# Side-chain swaps in a minibinder against a DUF1330 domain-containing protein

The target is a DUF1330 domain-containing protein from unclassified Georgenia, and the binder is a minibinder.

Target sequence: MTTYVIARIREIMDPDRFDEYRTGMPAALAQYGGRYLVRGALEDVAEGGEPERIAVIEFPSREAADTFWNSEEYTALRNLREGATIVQIGIVDGVMPQP

Starting binder: SLNVEYLREALGPVRITRAEAEEGEVVYSIKTADGKPVLYIYLDENGRVSDYFRFPSAKLSKEEAERLIEVLKKAKSEEEVARKLEEIEEELAQ

A model of the two together, with the target as the first chain:
């Protein structure tokens, strides 16, 4: 089933390293069948909290997401992001899509 | 013609693959034969090299990557970029 990776980027301490990470991510995702569905700031906070950056990545399966997460490509990209941001990242299976 | 000796010395044999990212953006990926990522090379809508991403863990230095990218930026179409990359892959495989 379709699997989603949901990231909340709470703080960016080193924007240059984060930008480098962001440059490599779409190409790395494409190697593993992933793609961004959402990437940006929450401009309209309807309820609760402060605006923050959100990313939603779609993979065709849990296996594809797991393979990407453990890949040499993502390991290198994660190292760019470590220490540069404060993030929470979760992986969740989707529900059955509706026509 | 292409002088690839600096690439051979840094990387040895490589594998080069094509993927399409967001909105049909073409990306060429260079990995070493043992699977270590080296470079992503991005093409614009006209098939010309627009940007690159060098993996920090790659044996290829920033200067060496830029040398390669400058050669590839002379290509005027994706067909020409692909031909140059295929030539590199073949040369490094010997």
């Amino acid at each position: 089933m379709t699997t989603y990776v949901i990231a909340r980027i709470r703080e960016i301490m080193d924007p240059d390293r984060f930008d480098e990470y962001r440059t490599g991510m779409p190409a790395a995702l494409a190697q593993y069948g992933g793609r961004y569905l959402v990437r940006g700031a929450l401009e309209d906070v309807a309820e609760g909290g402060e605006p923050e950056r959100i990313a939603v990545i779609e993979f065709p399966s849990r296996e594809a997401a797991d393979t990407f997460w453990n890949s040499e490509e993502y390991t290198a990209l994660r190292n760019l992001r470590e220490g540069a941001t404060i993030v929470q990242i979760g992986i969740v299976d989707g529900v059955m899509p509706q026509p | 013609s292409l002088n690839v000796e600096y690439l051979r010395e840094a990387l040895g044999p490589v594998r080069i693959t094509r993927a399409e990212a967001e909105e049909g953006e073409v990306v060429y990926s260079i990995k070493t034969a043992d699977g270590k990522p080296v470079l992503y090379i991005y093409l614009d809508e006209n098939g010309r090299v627009s940007d690159y991403f060098r993996f920090p863990s790659a044996k290829l230095s920033k200067e060496e990557a830029e040398r390669l990218i400058e050669v590839l930026k002379k290509a005027k179409s994706e067909e020409e970029v692909a031909r140059k990359l295929e030539e590199i892959e073949e040369e490094l495989a010997q």

Every structure and every binding effect described here was computed rather than measured, and any of them could be wrong.

## Val27Leu/Phe55Ala

This variant changed two binder positions at once. Val27, on strand 2, sat against the target's Ala27. Phe55, in a loop, covered the target's Glu73 and Ala76. The swaps lengthened the first side chain slightly and cut the second back to a methyl group.

As a variant of the starting design, Val27Leu/Phe55Ala was predicted to be a much weaker binder of the target, so neither swap was kept. The model did not settle on a reliable bound arrangement, which leaves no new contacts to read. Losing the broad aromatic face of Phe55 is a plausible cause, but the paired swaps cannot be separated.

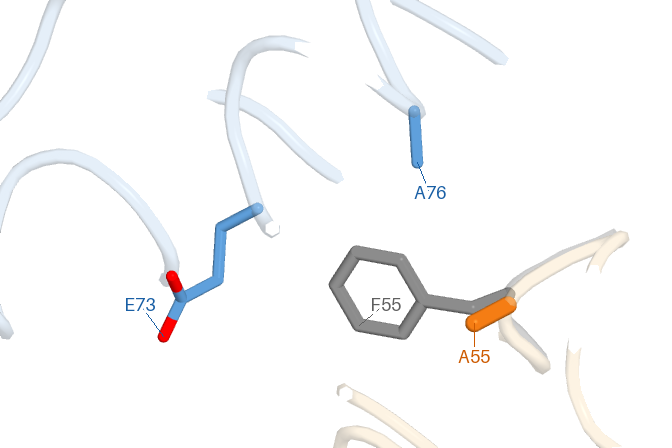
Close-up of Val27Leu/Phe55Ala at position 55, with the old side chain in gray, the new one in orange and the target's Glu73 and Ala76 in blue; the variant is laid onto the earlier design's pose. These views use one predicted model apiece and draw its polar contacts as dashes; the text goes by what most predictions agree on, which may be fewer bonds.

## Tyr40Phe

Tyr40 lies on strand 3 of the binder, where its ring rested on the target's Ala27 and Ala28. The swap removed only the hydroxyl group.

When Tyr40Phe was applied, contact with the target was expected to strengthen, and Phe40 became part of the running best. The new ring covered Gly24, Ala27, Ala28 and Gln31 of the target. Nearby, the binder's Ala21 came to rest on Pro26, Glu22 formed a salt bridge with Arg39, and Tyr42 added a hydrogen bond to the backbone of Ala27. Phenylalanine probably suits this patch because the surface is largely apolar and offers little to a hydroxyl.

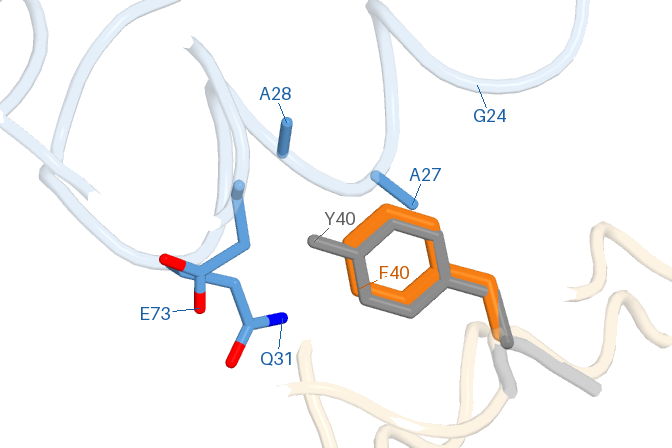
Close-up of Tyr40Phe with the target's Gly24, Ala27, Ala28, Gln31 and Glu73.

## Val81Phe

Val81 is on helix 3 of the binder and had no lasting contact with the target. The swap put a large aromatic ring in place of a small branched side chain.

With Val81Phe, the binder was predicted to hold the target about as firmly as before, and the running best stayed as it was. Phe81 did not reach the target either. Some contacts shifted elsewhere, with Thr17 gaining a hydrogen bond to Gln31 while Ala21 and Glu22 moved off Pro26. A side chain remote from the interface would be expected to matter little.

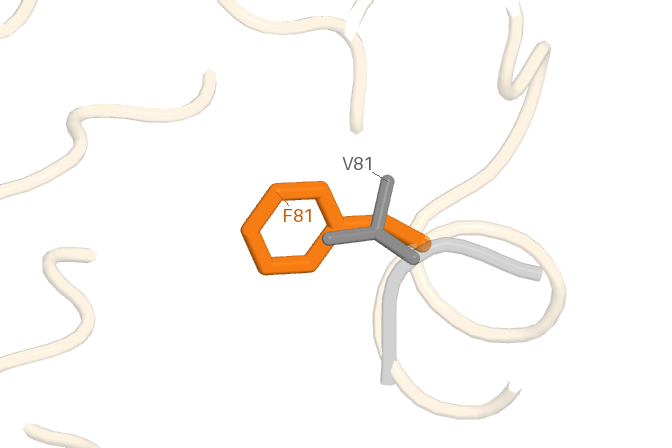
Close-up of Val81Phe, where no target residue is close enough to be drawn.

## Ala19Phe/Phe40Gln

Ala19, on strand 1, only grazed the target's Ala30 and Gln31. Phe40 was the ring covering Gly24, Ala27, Ala28 and Gln31. This variant placed an aromatic ring at the first position and a polar amide at the second.

Computed for Ala19Phe/Phe40Gln: weaker binding to the target, so the running best kept Ala19 and Phe40. Phe19 did pick up Ala27, Ala30 and Gln31, but Gln40 kept only Ala27, and the Glu22 salt bridge with Arg39 disappeared. A polar side chain on the apolar patch may explain the loss, though the swaps were not tested apart.

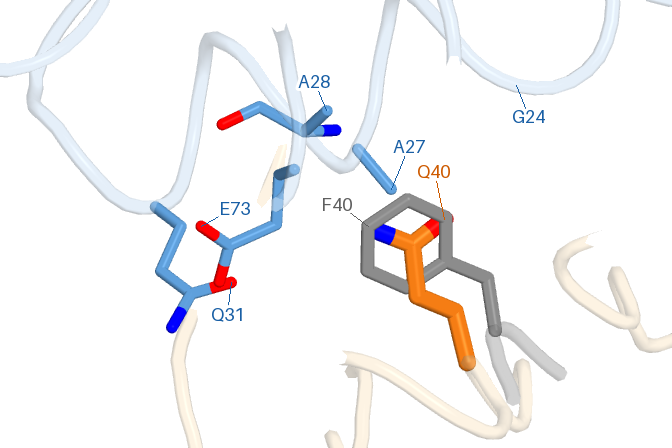
Close-up of Ala19Phe/Phe40Gln at position 40, with the target's Gly24, Ala27, Ala28, Gln31 and Glu73.

## Glu22Pro/Ser29Gly

Glu22 sits in a binder loop, where it lay against the target's Pro26 and Tyr36 and paired with the charge of Arg39. Ser29, on strand 2, lightly met Gln31. One swap brought in a rigid residue, the other removed a side chain.

As a variant of the running best, Glu22Pro/Ser29Gly was predicted to be a weaker binder of the target and was set aside. Pro22 touched Arg35 instead, Gly29 had no lasting contact, and Tyr42 lost its hydrogen bond to the backbone of Ala27. Proline restricts the backbone and may have fitted this loop poorly, but this variant alone cannot separate that from the change at position 29.

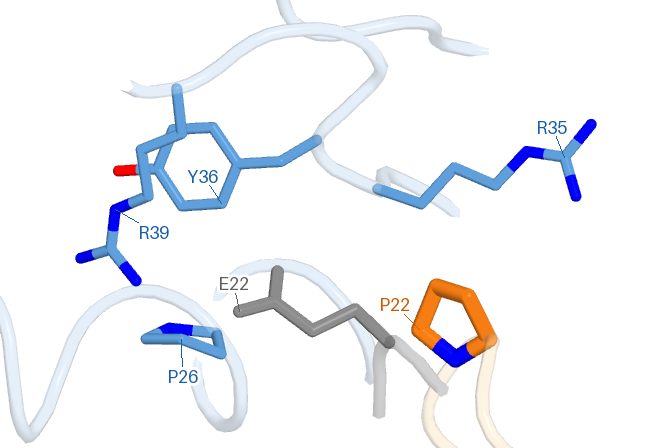
Close-up of Glu22Pro/Ser29Gly at position 22, with the target's Pro26, Arg35, Tyr36 and Arg39.

## Val14Phe

Val14, on strand 1 of the binder, made no lasting contact with the target. The swap enlarged it to an aromatic ring.

When Val14Phe was applied, contact with the target was expected to persist nearly unchanged, and the running best was not altered. Phe14 also stayed clear of the target. Small gains at Thr17, Ala19 and Lys31 came with losses at Ala21, Phe40 and Tyr42, including Tyr42's hydrogen bond to the backbone of Thr23. As with Val81, distance from the target is the likely reason for so small an effect.

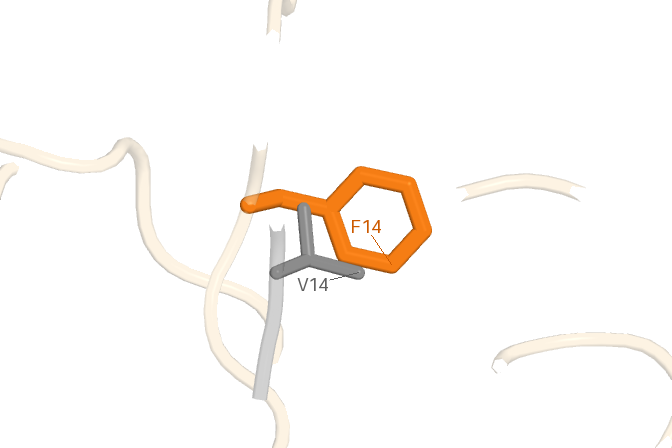
Close-up of Val14Phe, where no target residue is close enough to be drawn.

## Ala21Asp

Ala21 is near the end of strand 1, and its small side chain rested on the target's Pro26. The swap introduced a negative charge.

With Ala21Asp, the binder was predicted to hold the target less firmly, so Ala21 remained. Asp21 made only slight contact with Pro26, and the neighboring Glu22 also moved away from that proline. A charged group facing an apolar proline is a poor match, which probably accounts for the result.

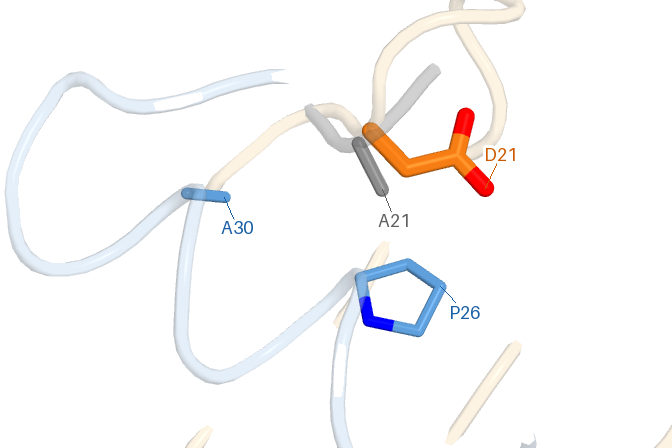
Close-up of Ala21Asp with the target's Pro26 and Ala30.

## Glu23Asp/Phe40Met

Glu23, in a loop, had no lasting contact with the target, while Phe40 still covered Gly24, Ala27, Ala28 and Gln31. The first swap shortened an acidic side chain. The second replaced the ring with a flexible, apolar chain.

Computed for Glu23Asp/Phe40Met: much weaker binding to the target, and neither swap was carried forward. No trustworthy bound arrangement emerged, so the new contacts are unknown. The loss of the aromatic ring is a reasonable suspect, since it was the one of the pair at the interface, but the contribution of Glu23Asp was not isolated.

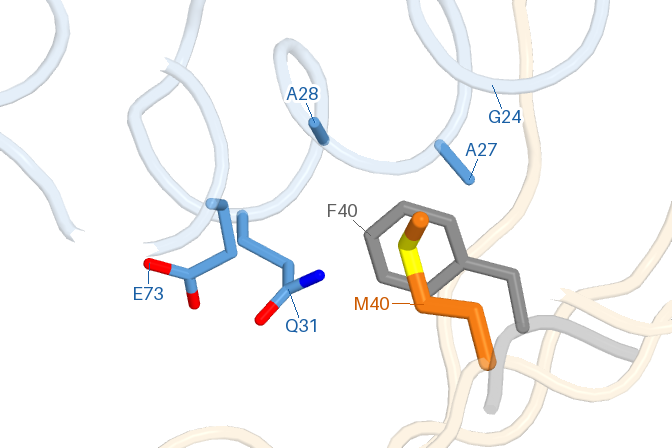
Close-up of Glu23Asp/Phe40Met at position 40, with the target's Gly24, Ala27, Ala28, Gln31 and Glu73.

## Tyr52Arg

Tyr52, on strand 4 of the binder, made only marginal contact with the target's Thr23. The swap exchanged an aromatic ring for a long, positively charged chain.

As a variant of the running best, Tyr52Arg was predicted to be a much weaker binder of the target, and Tyr52 was retained. The model again gave no dependable bound arrangement. Tyr52's slight contact does not explain so large a loss. Placing a charge where a ring had been may have disturbed the surroundings, but that is only a guess.

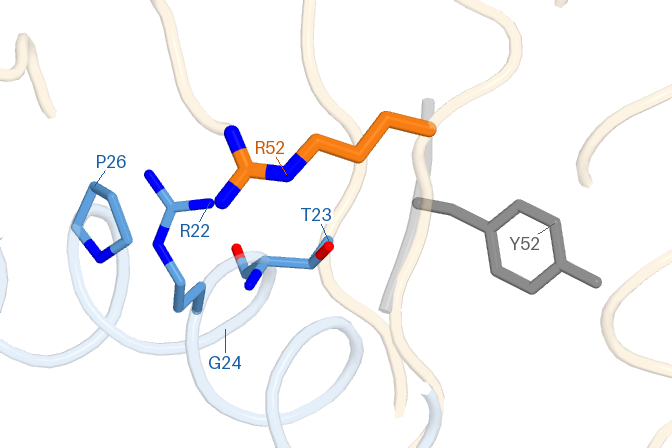
Close-up of Tyr52Arg with the target's Arg22, Thr23, Gly24 and Pro26; the variant is laid onto the earlier design's pose.

## Glu22Pro

This variant made the loop swap without any change at Ser29. Glu22 still met Pro26 and Tyr36 and paired with Arg39.

When Glu22Pro was applied, contact with the target was expected to weaken, and Glu22 stayed in the running best. Pro22 again touched Arg35, and Ala21 lost Pro26. The swap was therefore unfavorable in the model by itself, consistent with a rigid residue being poorly suited to this loop.

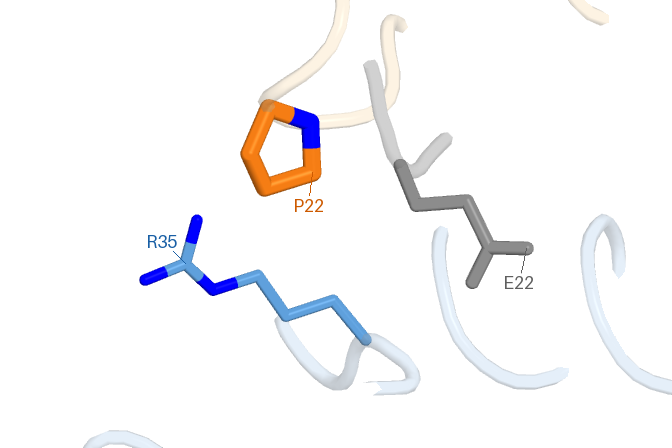
Close-up of Glu22Pro with the target's Arg35; the old binder is laid onto the new pose.

## Ala19Leu/Tyr42Trp

Ala19 grazed Ala30 and Gln31. Tyr42, on strand 3, rested on the target's Ala27 and hydrogen-bonded to the backbone of Thr23 and Ala27. The variant enlarged both side chains.

With Ala19Leu/Tyr42Trp, the binder was predicted to hold the target less firmly, and the running best kept its alanine and tyrosine. Leu19 settled on Gln31 and Trp42 on Thr23, but the hydrogen bonds from position 42 were gone. Losing tyrosine's hydroxyl is a likely contributor, although Ala19Leu may have played a part.

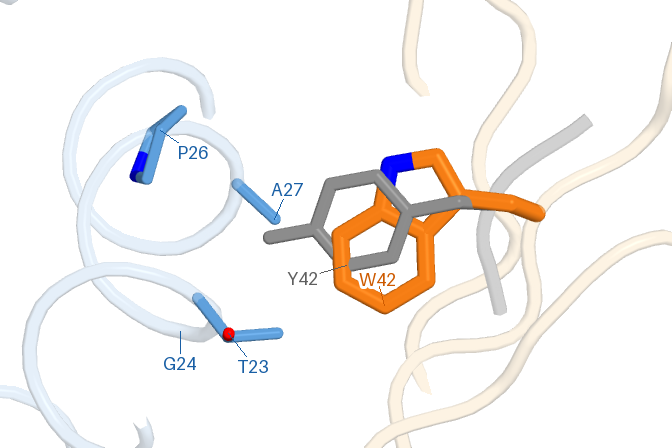
Close-up of Ala19Leu/Tyr42Trp at position 42, with the target's Thr23, Gly24, Pro26 and Ala27.

## Glu22Tyr/Pro37Lys

Glu22 held its place beside Pro26, Tyr36 and Arg39. Pro37, in another loop, lay against the target's Glu72 and Glu73. The swaps replaced an acid with an aromatic ring and a rigid apolar residue with a positive charge.

Computed for Glu22Tyr/Pro37Lys: much weaker binding to the target, so both original residues stayed. No reliable arrangement was found. A lysine near two glutamates looks reasonable on charge alone, so the contacts do not explain the result, and the swaps cannot be judged separately.

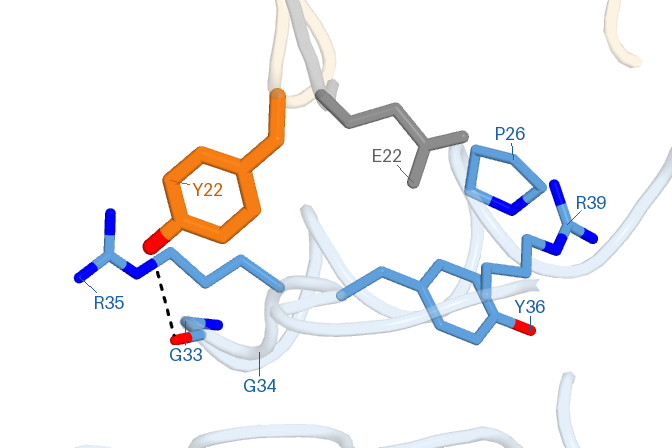
Close-up of Glu22Tyr/Pro37Lys at position 22, with the target's Pro26, Gly33, Gly34, Arg35, Tyr36 and Arg39.

## Val26Pro/Ser29Ala

Both positions are on strand 2 of the binder. Val26 had no lasting contact with the target, and Ser29 lightly met Gln31. One swap brought in proline, and the other removed a hydroxyl.

As a variant of the running best, Val26Pro/Ser29Ala was predicted to be a stronger binder of the target, and both swaps were carried forward with Phe40. Pro26 still had no lasting contact, Ala29 still only grazed Gln31, and Ala21 and Glu22 moved off the target's Pro26. The contacts do not explain the gain, and it cannot be assigned to either swap.

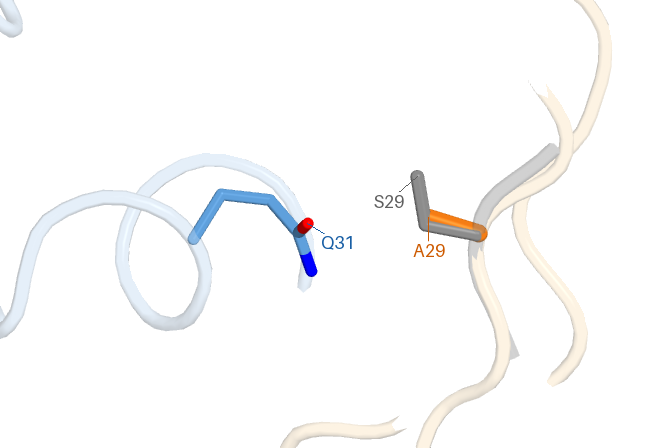
Close-up of Val26Pro/Ser29Ala at position 29, with the target's Gln31.

## Tyr42Arg

Tyr42 still rested on Ala27 and hydrogen-bonded to the backbone of Thr23 and Ala27. This swap replaced it with arginine and changed nothing else.

When Tyr42Arg was applied, contact with the target was expected to weaken greatly, so Tyr42 was kept. Arg42 made only slight contact with Pro26, and the hydrogen bonds were lost. A charged chain is probably a poor substitute for a ring that both covers an alanine and carries a hydroxyl.

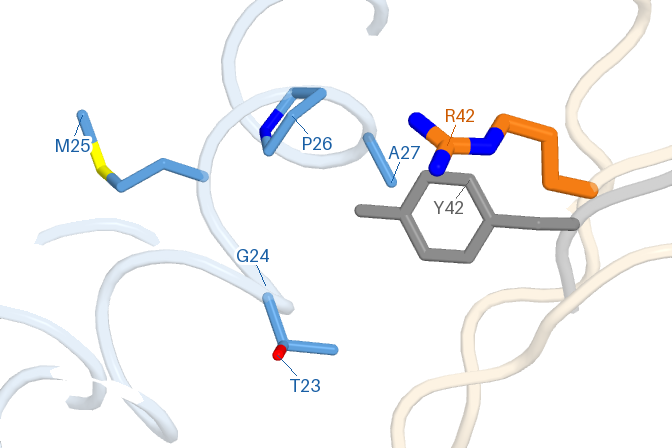
Close-up of Tyr42Arg with the target's Thr23, Gly24, Met25, Pro26 and Ala27.

## Val81Phe, with Pro26 and Ala29 in place

The helix 3 swap was made again, now on the updated running best. Val81 still had no lasting contact with the target.

With Val81Phe, the binder was predicted to hold the target about as firmly as before, and Val81 remained. Phe81 stayed out of reach. Thr17 gained a hydrogen bond to Gln31, while Phe40 lost its contact with that residue. The result again fits a position too remote to matter much.

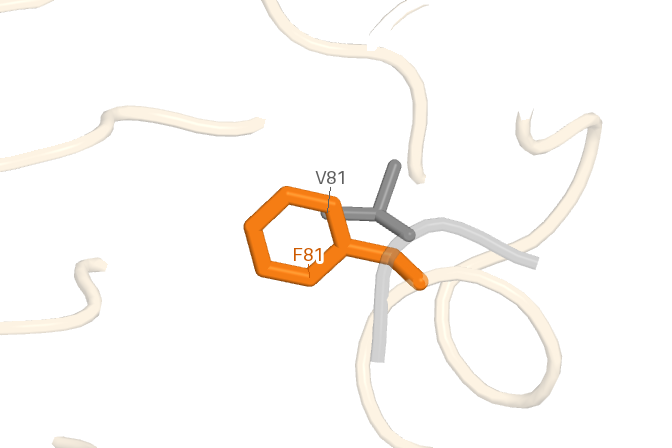
Close-up of Val81Phe in the updated binder, where no target residue is close enough to be drawn.

## Glu22Gly

By this stage Glu22 lay only against the target's Tyr36. The swap removed its side chain and charge altogether.

Computed for Glu22Gly: tighter binding to the target, and Gly22 joined the running best. Gly22 had no lasting contact of its own, but Ala21 returned to Pro26. Glycine gives a loop more freedom, whereas proline takes it away, which may be why these swaps fared differently here.

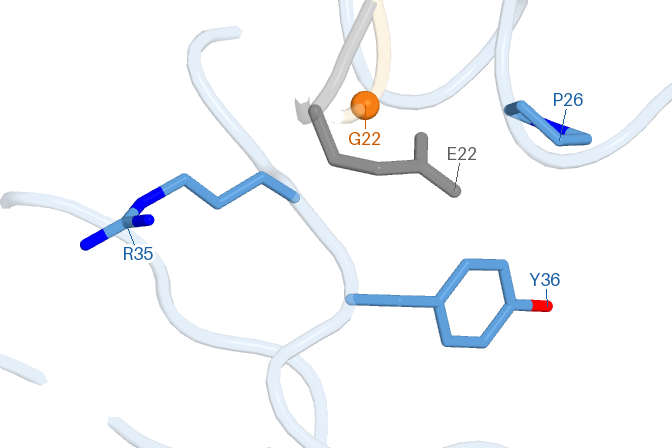
Close-up of Glu22Gly with the target's Pro26, Arg35 and Tyr36.

## The final binder

The overall best was this last variant, carrying Glu22Gly, Val26Pro, Ser29Ala and Tyr40Phe. It was predicted to bind far better than the starting design, with a confidently modelled interface.

Final binder: SLNVEYLREALGPVRITRAEAGEGEPVYAIKTADGKPVLFIYLDENGRVSDYFRFPSAKLSKEEAERLIEVLKKAKSEEEVARKLEEIEEELAQ

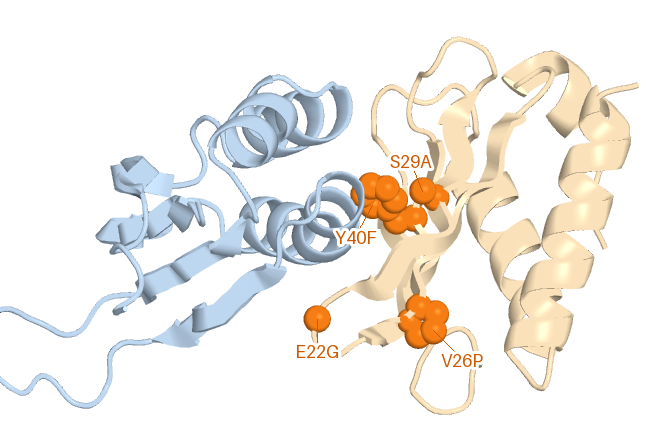
The whole final complex, with the target in pale blue, the binder in pale orange and the side chains that differ from the start as orange spheres.

## What this target wants from a binder

The predictions favor an aromatic, apolar residue at position 40, set against Gly24, Ala27, Ala28 and Gln31 of the target. Phenylalanine outdid tyrosine there, while glutamine and methionine appeared only in weaker variants that also carried another swap. Position 42 favors tyrosine, which combines a ring over Ala27 with hydrogen bonds to the target's backbone. Arginine was clearly unfavorable, and tryptophan did poorly alongside Ala19Leu.

At position 21, a small apolar residue suits the target's Pro26, and a negative charge is best avoided. The loop at position 22 favored glycine in the later background and disfavored proline in the earlier one, so a side chain that makes contacts is not necessarily worth keeping.

Other parts of the interface are less certain. Phe53 lies over Thr23, Gly24, Leu77 and Leu80, and Lys31 and Lys36 pair with Glu73 and Glu72, but none of these was varied. Phe55 and Pro37 also seem worth keeping, although each was changed only together with another residue. Tyr52 should not become arginine, even though it hardly meets the target. Enlarging Val14 or Val81, far from the interface, offered no clear benefit.